Stepwise substitution of a minibinder against a MarR family regulator

The target was a DNA-binding MarR family transcriptional regulator from Bacillaceae.

Target sequence: MIEEKEQIQRFMASLREIRKLMDQVIRVIATEMDSTPLQLFVLSYLGKNPDQSLKHLADELKVSNSTMSGVVDRLVQSNLVKRDRSSEDRRVLVMNLTEEGKDKQNQFKDFFYKRLEEVEQLPEEDMETLLSLHQKVIAQIKKGSLTHE

Starting minibinder sequence: DEEEAEEFFEEILEAAEESAKKGGKKGRLAAFFVYLMALMAAAIERDFIQMIEDAIEKNGEDKEEARRIIEEALEDRKRAMRFLKFMIFIFSD

Predicted structure:
């Protein structure tokens, strides 16, 4: 049967494939940096969101408090994260990146982009076409999602 | 939760617009991947809904099997959304 449903399912399968490949890239880079993906995720999050409590980190990253505690302890031992007292309540401990932690986050981003270098070899016209088509699809999804209520 | 998913989708779209403004090869690559993340979020929600509908269809035959499928779908959705959040933070700066 030749249907729009079959084409949509093939498109969704390709998105799942790309997601799987990107996850594999992150895992390879994390191993090369003697890190785990979750450790790199914490560094990336703290880079954008300073002064975060352990509980808030665990909630935002959707992991248990015990898992997050172990990750943070490892990052503190490696001097990538530091614990500070909150300026709003000195009884509360918050986490921030050290300078070494910021450097490691930047190194991860550089390795990640280097691994995607082959995508940059696409002709610029093709890349602009892909972006335009993605934006059109997103607009249709947003229109349906926002008006379906 | 459905409201949380909508907020996440809006967050992705805002990140895509920021990346597009930066320009250059890295900015264009980041914008491409952020828009791709928005499409992946939609795909994850569609896969989740499909798994739930399949589990409901089979509920009359084996309720324990239906419950197991639903629990697996919830866990898959959670892992996939966590991955997308990580990708957004990589590209956001």
């Amino acid at each position: 049967m030749i249907e729009e449903k079959e084409q949509i399912q093939r498109f969704m399968a390709s998105l799942r494939e790309i997601r799987k490949l990107m996850d594999q890239v992150i895992r390879v880079i994390a191993t090369e940096m003697d890190s785990t993906p979750l450790q790199l995720f914490v560094l990336s999050y703290l880079g954008k969101n300073p002064d975060q409590s352990l509980k808030h980190l665990a909630d935002e990253l959707k992991v248990s408090n015990s898992t997050m505690s172990g990750v943070v302890d490892r990052l503190v031992q490696s001097n990538l994260v530091k614990r500070d007292r909150s300026s709003e309540d000195r009884r509360v401990l918050v986490m921030n990146l050290t300078e070494e932690g910021k450097d490691k986050q930047n190194q991860f981003k550089d390795f990640f982009y280097k691994r995607l270098e082959e995508v940059e070899q696409l002709p610029e016209e093709d890349m602009e076409t892909l972006l335009s088509l993605h934006q059109k699809v997103i607009a249709q999804i947003k229109k349906g999602s926002l008006t379906h209520e | 939760d459905e409201e949380e998913a909508e907020e996440f989708f809006e967050e992705i779209l805002e990140a895509a617009e920021e990346s597009a403004k930066k320009g250059g090869k890295k900015g264009r690559l980041a914008a491409f991947f952020v828009y791709l993340m928005a499409l992946m979020a939609a795909a994850i929600e569609r896969d989740f809904i499909q798994m739930i509908e399949d589990a409901i269809e089979k509920n009359g035959e084996d309720k324990e099997e239906a419950r197991r499928i639903i629990e697996e779908a919830l866990e898959d959705r959670k892992r996939a959304m966590r991955f997308l959040k990580f990708m957004i933070f990589i590209f956001s700066d």

All structures and binding changes described here were predicted by computation, and none was measured.

The first step was M40I+A43Q, in the binder's second helix. Met40 lay against the target's Leu15, Ile18 and Arg19, while Ala43 only grazed Met12 and Leu15. The modelled interaction got stronger, and this design became the parent sequence, the basis for further steps. Ile40 gave up Ile18, but Gln43 reached the target's Met12, Leu15 and Arg16. The longer side chain may have filled space that alanine left empty, although the substitutions were not tested separately.

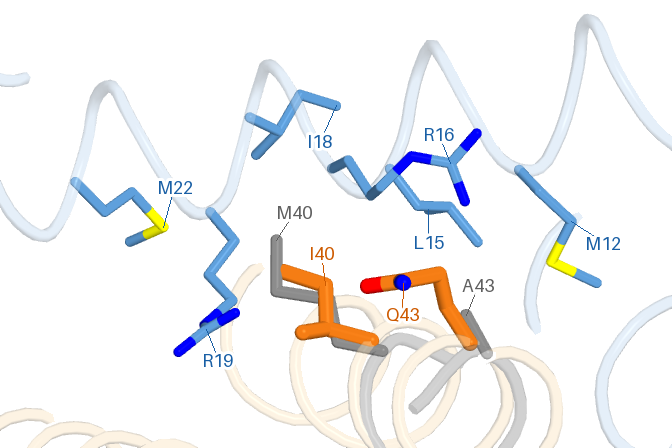
M40I+A43Q near the target's Met12, Leu15, Arg16 and Arg19, with old side chains gray, new ones orange and target residues blue. Only one of the repeated predictions is pictured each time, with dashes for its possible hydrogen bonds; the text follows the consensus of the predictions, so the two can differ.

Next came L39Y+A80L. The binder's Leu39 sat among the target's Leu15, His134, Val137 and Ile138, and Ala80, in the third helix, brushed the target's Arg19. Predicted affinity decreased sharply, and the pair was discarded. No reliable complex emerged, so the new contacts were unknown. Tyrosine may have been too large and polar for the leucine's site, but Leu80 could also have interfered.

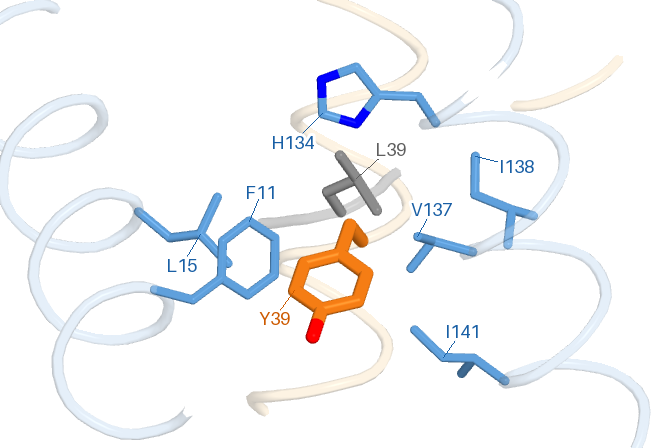
L39Y among the target's Leu15, His134, Val137 and Ile138.

In E10Y+Y35F+Q43R, the binder's Glu10 had formed a salt bridge with the target's Lys142. Tyr35 had rested on the target's Leu131 and Ile138 and hydrogen-bonded to Gln135, and Gln43 had contacted Met12, Leu15 and Arg16. The modelled interaction became much weaker, and the parent sequence stayed. Again the binder could not be placed with confidence. Removing the carboxylate and hydroxyl could have been costly, as could putting arginine beside the target's Arg16.

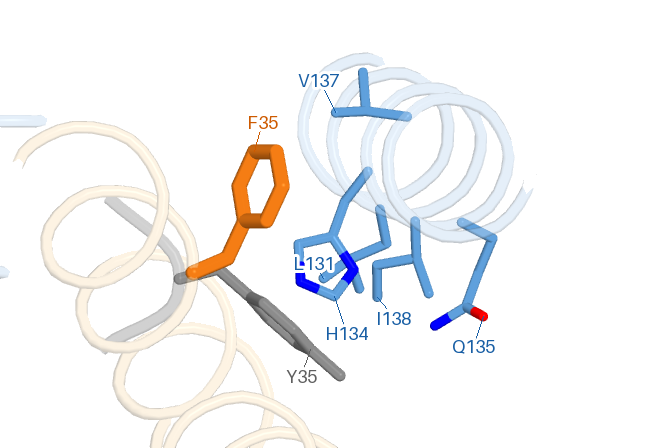
Y35F beside the target's Leu131, Gln135 and Ile138.

L29R+A31K+L36D+F83A changed mostly nonpolar contacts. The binder's Leu29 touched the target's Tyr113, Val119 and Glu120, Ala31 skimmed Leu131, Leu36 met Ile18, and Phe83 covered Arg19, Met22 and Asp23. Predicted affinity decreased, and none was kept. Arg29 formed salt bridges with the target's Glu120 and Glu124, Lys31 leaned on Leu131, and Asp36 hydrogen-bonded to His134, while Ala83 lost nearly all contact. The polar gains probably could not repay the lost packing and the burial of a carboxylate beside the target's Ile18.

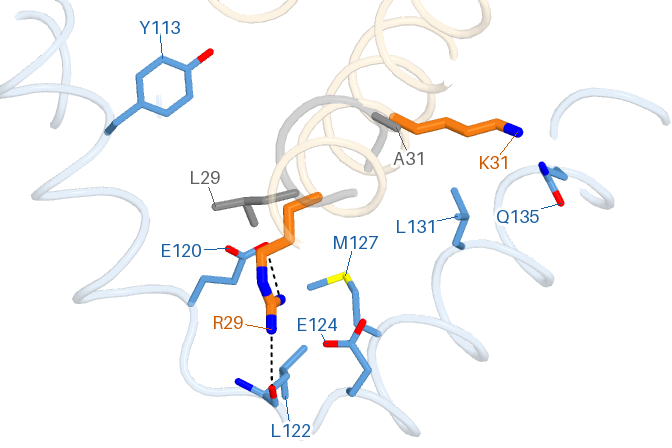
L29R+A31K near the target's Glu120, Glu124, Met127 and Leu131.

F86A shortened a third-helix side chain that lay against the target's Ile26, Leu40, Phe41 and Phe108. The modelled interaction got weaker, so the parent sequence was retained. Ala86 reached only Phe41, suggesting that the ring had supplied useful hydrophobic packing in this background.

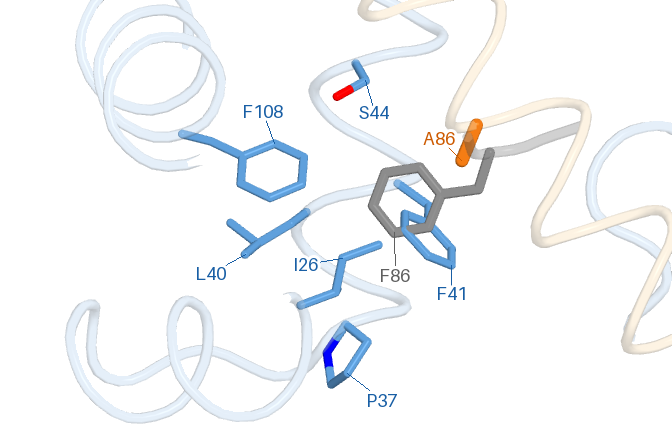
F86A with the target's Ile26, Leu40, Phe41 and Phe108.

The same substitution returned in R46Y+M81I+F86A+F89A. Besides the contacts of Phe86, the binder's Arg46 touched the target's Met12, Phe89 touched Phe41, Tyr45 and Lys48, and Met81 had no lasting partner. Predicted affinity increased, and all four entered the parent sequence. Tyr46 spanned the target's Ile8 and Met12, Ile81 reached Lys62, Ala86 kept Phe41, and Ala89 met Ser44. The added packing may have outweighed the lost rings, or removing both rings may have let the helix settle differently. A substitution that was unfavorable alone could thus belong to a favorable set.

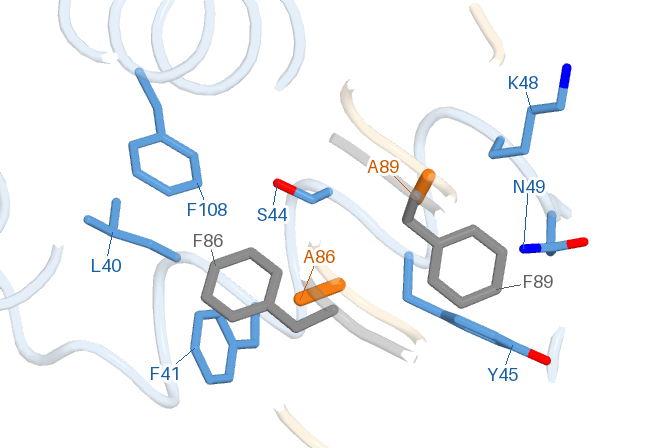
F86A+F89A facing the target's Phe41, Ser44, Tyr45 and Lys48.

In the step E4D+F33M+I56R, the binder's Glu4 had paired with the target's Lys62, Phe33 had lain on Leu116 and Val119, and Ile56 had made no persistent contact. The modelled interaction strengthened, and the set was carried forward. Met33 touched the target's Met22 and Leu116, whereas Asp4 and Arg56 had no stable partners. Flexible methionine may have fitted this nonpolar patch better, but the contacts did not clearly explain the gain.

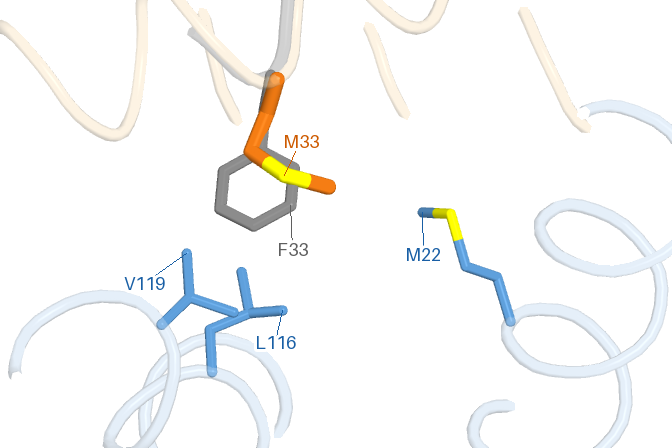
F33M near the target's Met22, Leu116 and Val119.

E17K+A20Y+K26R+K85P involved all three binder helices. Glu17, Ala20 and Lys26 had no consistent contact with the target, while Lys85 lay on its Leu61 and formed a salt bridge with Glu60. Predicted affinity increased, giving a new parent sequence. Tyr20 hydrogen-bonded to the target's Glu128 and packed against Leu131. Arg26 met Tyr113 and formed a salt bridge with Glu120, Pro85 rested on Tyr45 and Leu61, and Lys17 remained unengaged. Recruiting these acidic target residues plausibly helped, and proline, usually awkward in a helix, was at least tolerated.

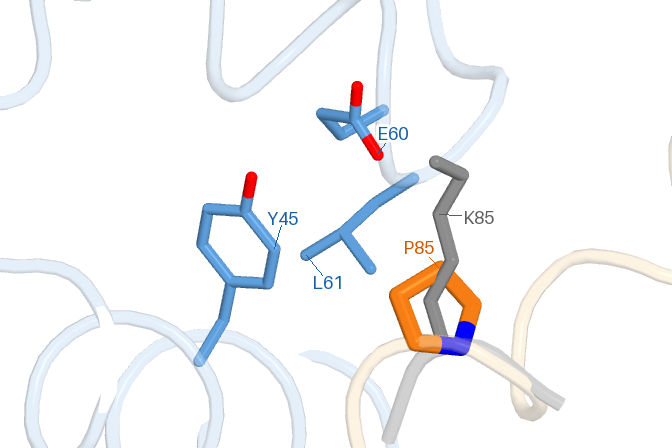
K85P beside the target's Tyr45, Glu60 and Leu61.

I90K altered a residue near the binder's C-terminus that contacted the target's Ser44, Phe108 and Lys109. The modelled interaction weakened greatly, and isoleucine stayed. Lys90 still reached Phe108 and Lys109 but left Ser44, and the distant salt bridge from the binder's Arg26 to Glu120 disappeared. A positive charge next to the target's Lys109, in a partly nonpolar site, was a likely cause.

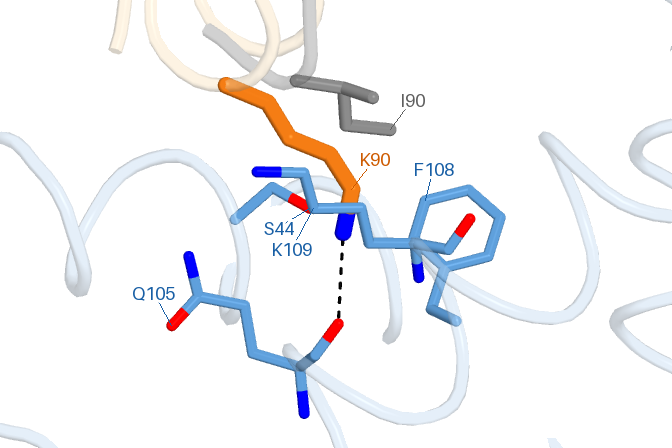
I90K with the target's Ser44, Phe108 and Lys109.

L13E changed a first-helix residue that by now only brushed the target's Ile138. Predicted affinity increased, and Glu13 joined the parent sequence. It made only marginal contact with the target's Gln135. Elsewhere, the binder's Glu18 gained a salt bridge with the target's Lys48, and Glu10 lost its bridge with Lys142. The local contacts offered little explanation, so the benefit may have been indirect.

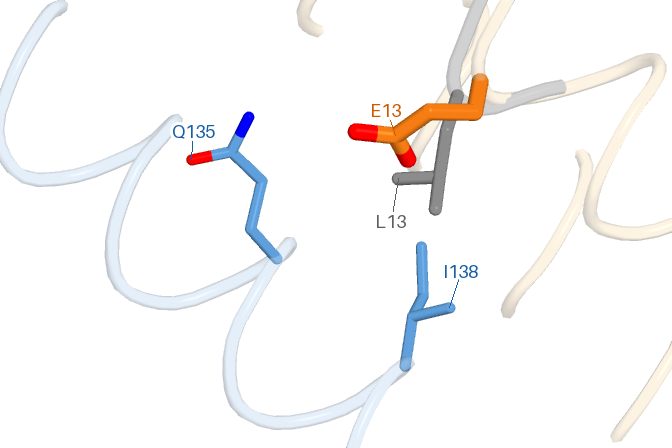
L13E near the target's Gln135 and Ile138.

E2I+L29M+P85I+I90L followed. The binder's Glu2 touched the target's Leu146, and Leu29 lay across Tyr113, Leu116, Val119 and Glu120. Pro85 met Tyr45 and Leu61, and Ile90 met Ser44, Phe108 and Lys109. The modelled interaction got weaker, and the set was dropped. Every new side chain kept its predecessor's partners, although the binder's Lys25 and Arg26 lost some contact with the target's Glu120. Small differences in shape may have mattered, but no single substitution could be blamed.

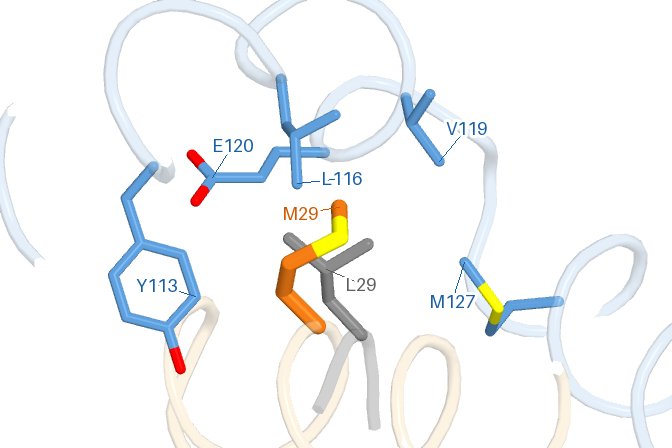
L29M against the target's Tyr113, Leu116, Val119 and Glu120.

Before A31G+Q43N+I81E, the binder's Ala31 grazed the target's Leu131 and Ile81 rested on Lys62. Gln43 contacted Met12, Leu15 and Arg16 and by now hydrogen-bonded to Arg19. Predicted affinity decreased, leaving the parent sequence in place. Asn43 kept that bond and added another to the target's Met12 backbone but no longer reached Arg16. Glu81 scarcely met Lys62, and the binder's Tyr20 lost Glu128. Reduced packing could have contributed, as could a loosening of the helix by Gly31.

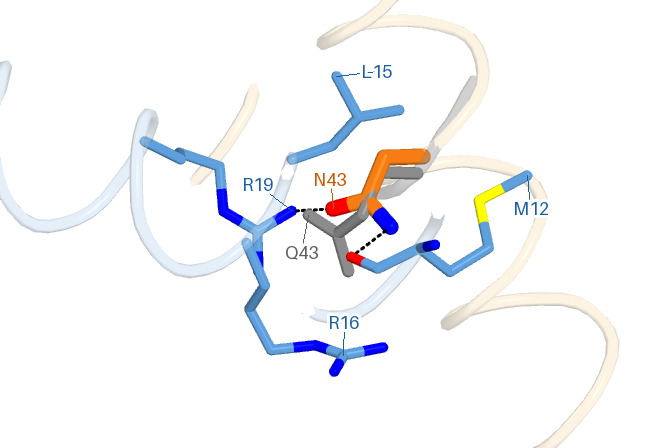
Q43N with the target's Met12, Leu15, Arg16 and Arg19.

F32L+I90Q replaced two hydrophobic binder residues. Phe32 lay on the target's Met127, Leu130 and His134, and Ile90 on Ser44, Phe108 and Lys109. The modelled interaction was essentially unchanged, and the pair was not adopted. Leu32 kept the ring's partners and added Leu131, while Gln90 hydrogen-bonded to Ser44 and still touched Phe108 and Lys109. Unless the effects cancelled, position 90 accepted a neutral polar group, supporting the idea that lysine's charge had been the problem.

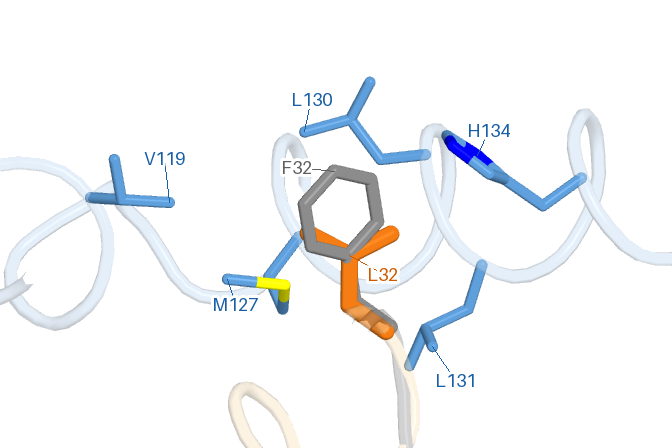
F32L among the target's Met127, Leu130, Leu131 and His134.

E2I was then tried alone, at the binder's N-terminal contact with the target's Leu146. Predicted affinity held about level, and Glu2 was retained. Ile2 merely skimmed the target's Ser145, Leu146 and Glu149. This peripheral position seemed to contribute little, making it an unlikely sole cause of the earlier loss.

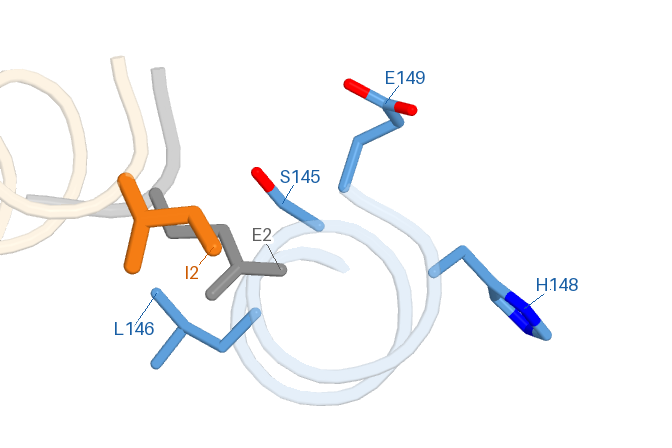
E2I near the target's Ser145, Leu146 and Glu149.

In E18Y+Y20K+Q43W, the binder's Glu18 had paired with the target's Lys48, and Tyr20 had engaged Glu128 and Leu131. Gln43 had contacted Met12, Leu15, Arg16 and Arg19. Predicted affinity fell steeply, and the set was rejected. Tyr18 found no regular partner, Lys20 formed a salt bridge with Glu128 but left Leu131, and Trp43 kept only Met12 and Leu15. The binder's Ile44 also lost Arg19, perhaps displaced by the bulky indole. These losses probably acted together.

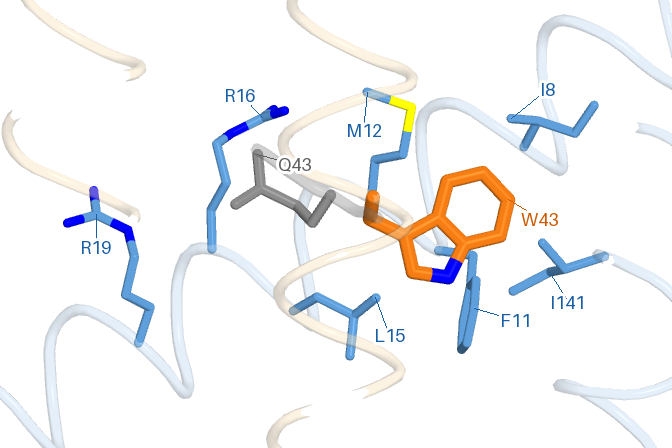
Q43W beside the target's Met12, Leu15, Arg16 and Arg19.

I81Y changed the binder residue resting on the target's Lys62. The modelled interaction stayed much the same, and isoleucine was kept. Tyr81 also lay against Lys62, so the larger ring apparently found little more to bind.

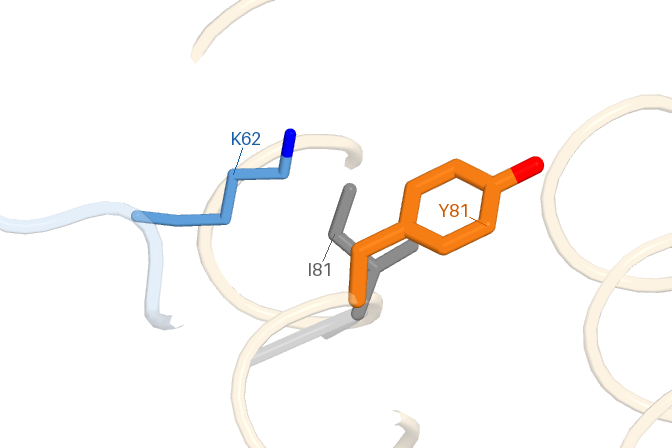
I81Y next to the target's Lys62.

The best design was the parent sequence established by L13E, with a predicted affinity far above that of the start and a confidently modelled interface. It carried E4D+L13E+E17K+A20Y+K26R+F33M+M40I+A43Q+R46Y+I56R+M81I+K85P+F86A+F89A.

Final sequence: DEEDAEEFFEEIEEAAKESYKKGGKRGRLAAFMVYLMALIAAQIEYDFIQMIEDAREKNGEDKEEARRIIEEALEDRKRAIRFLPAMIAIFSD

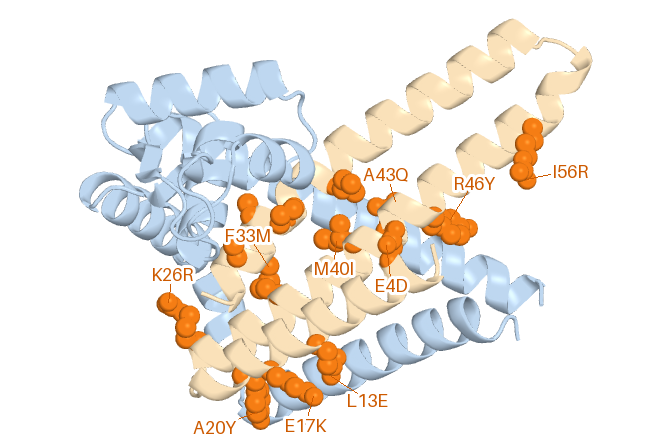
The whole final complex, with the target pale blue, the binder pale orange and side chains that differ from the start as orange spheres.

Overall, the predictions favored a hydrophobic core on the binder's second helix. Leu29, Phe32 and Met33 covered the target's surface from Tyr113 to His134, with leucine apparently acceptable at 32. Leu36 met the target's Ile18, and Leu39 fitted among Leu15, Val137 and Ile138. On the third helix, Phe83, Met87 and Phe91 covered the target's Met22, Ile26 and Phe112, and an uncharged residue at 90 suited Phe108 and Lys109.

Around this core, the favored designs used side chains that combined packing with polar bonds: Gln43 at the target's Met12 and Arg19, Tyr35 at Gln135, Tyr20 at Glu128 and Arg26 at Glu120. Tyr46 added packing on the target's Ile8. Most of these preferences were inferred from grouped substitutions. The predictions disfavored lysine at binder position 90, alanine at 86 without its accompanying changes, and sets that put charges at 29 and 36, tyrosine at 39, or arginine, asparagine or tryptophan at 43.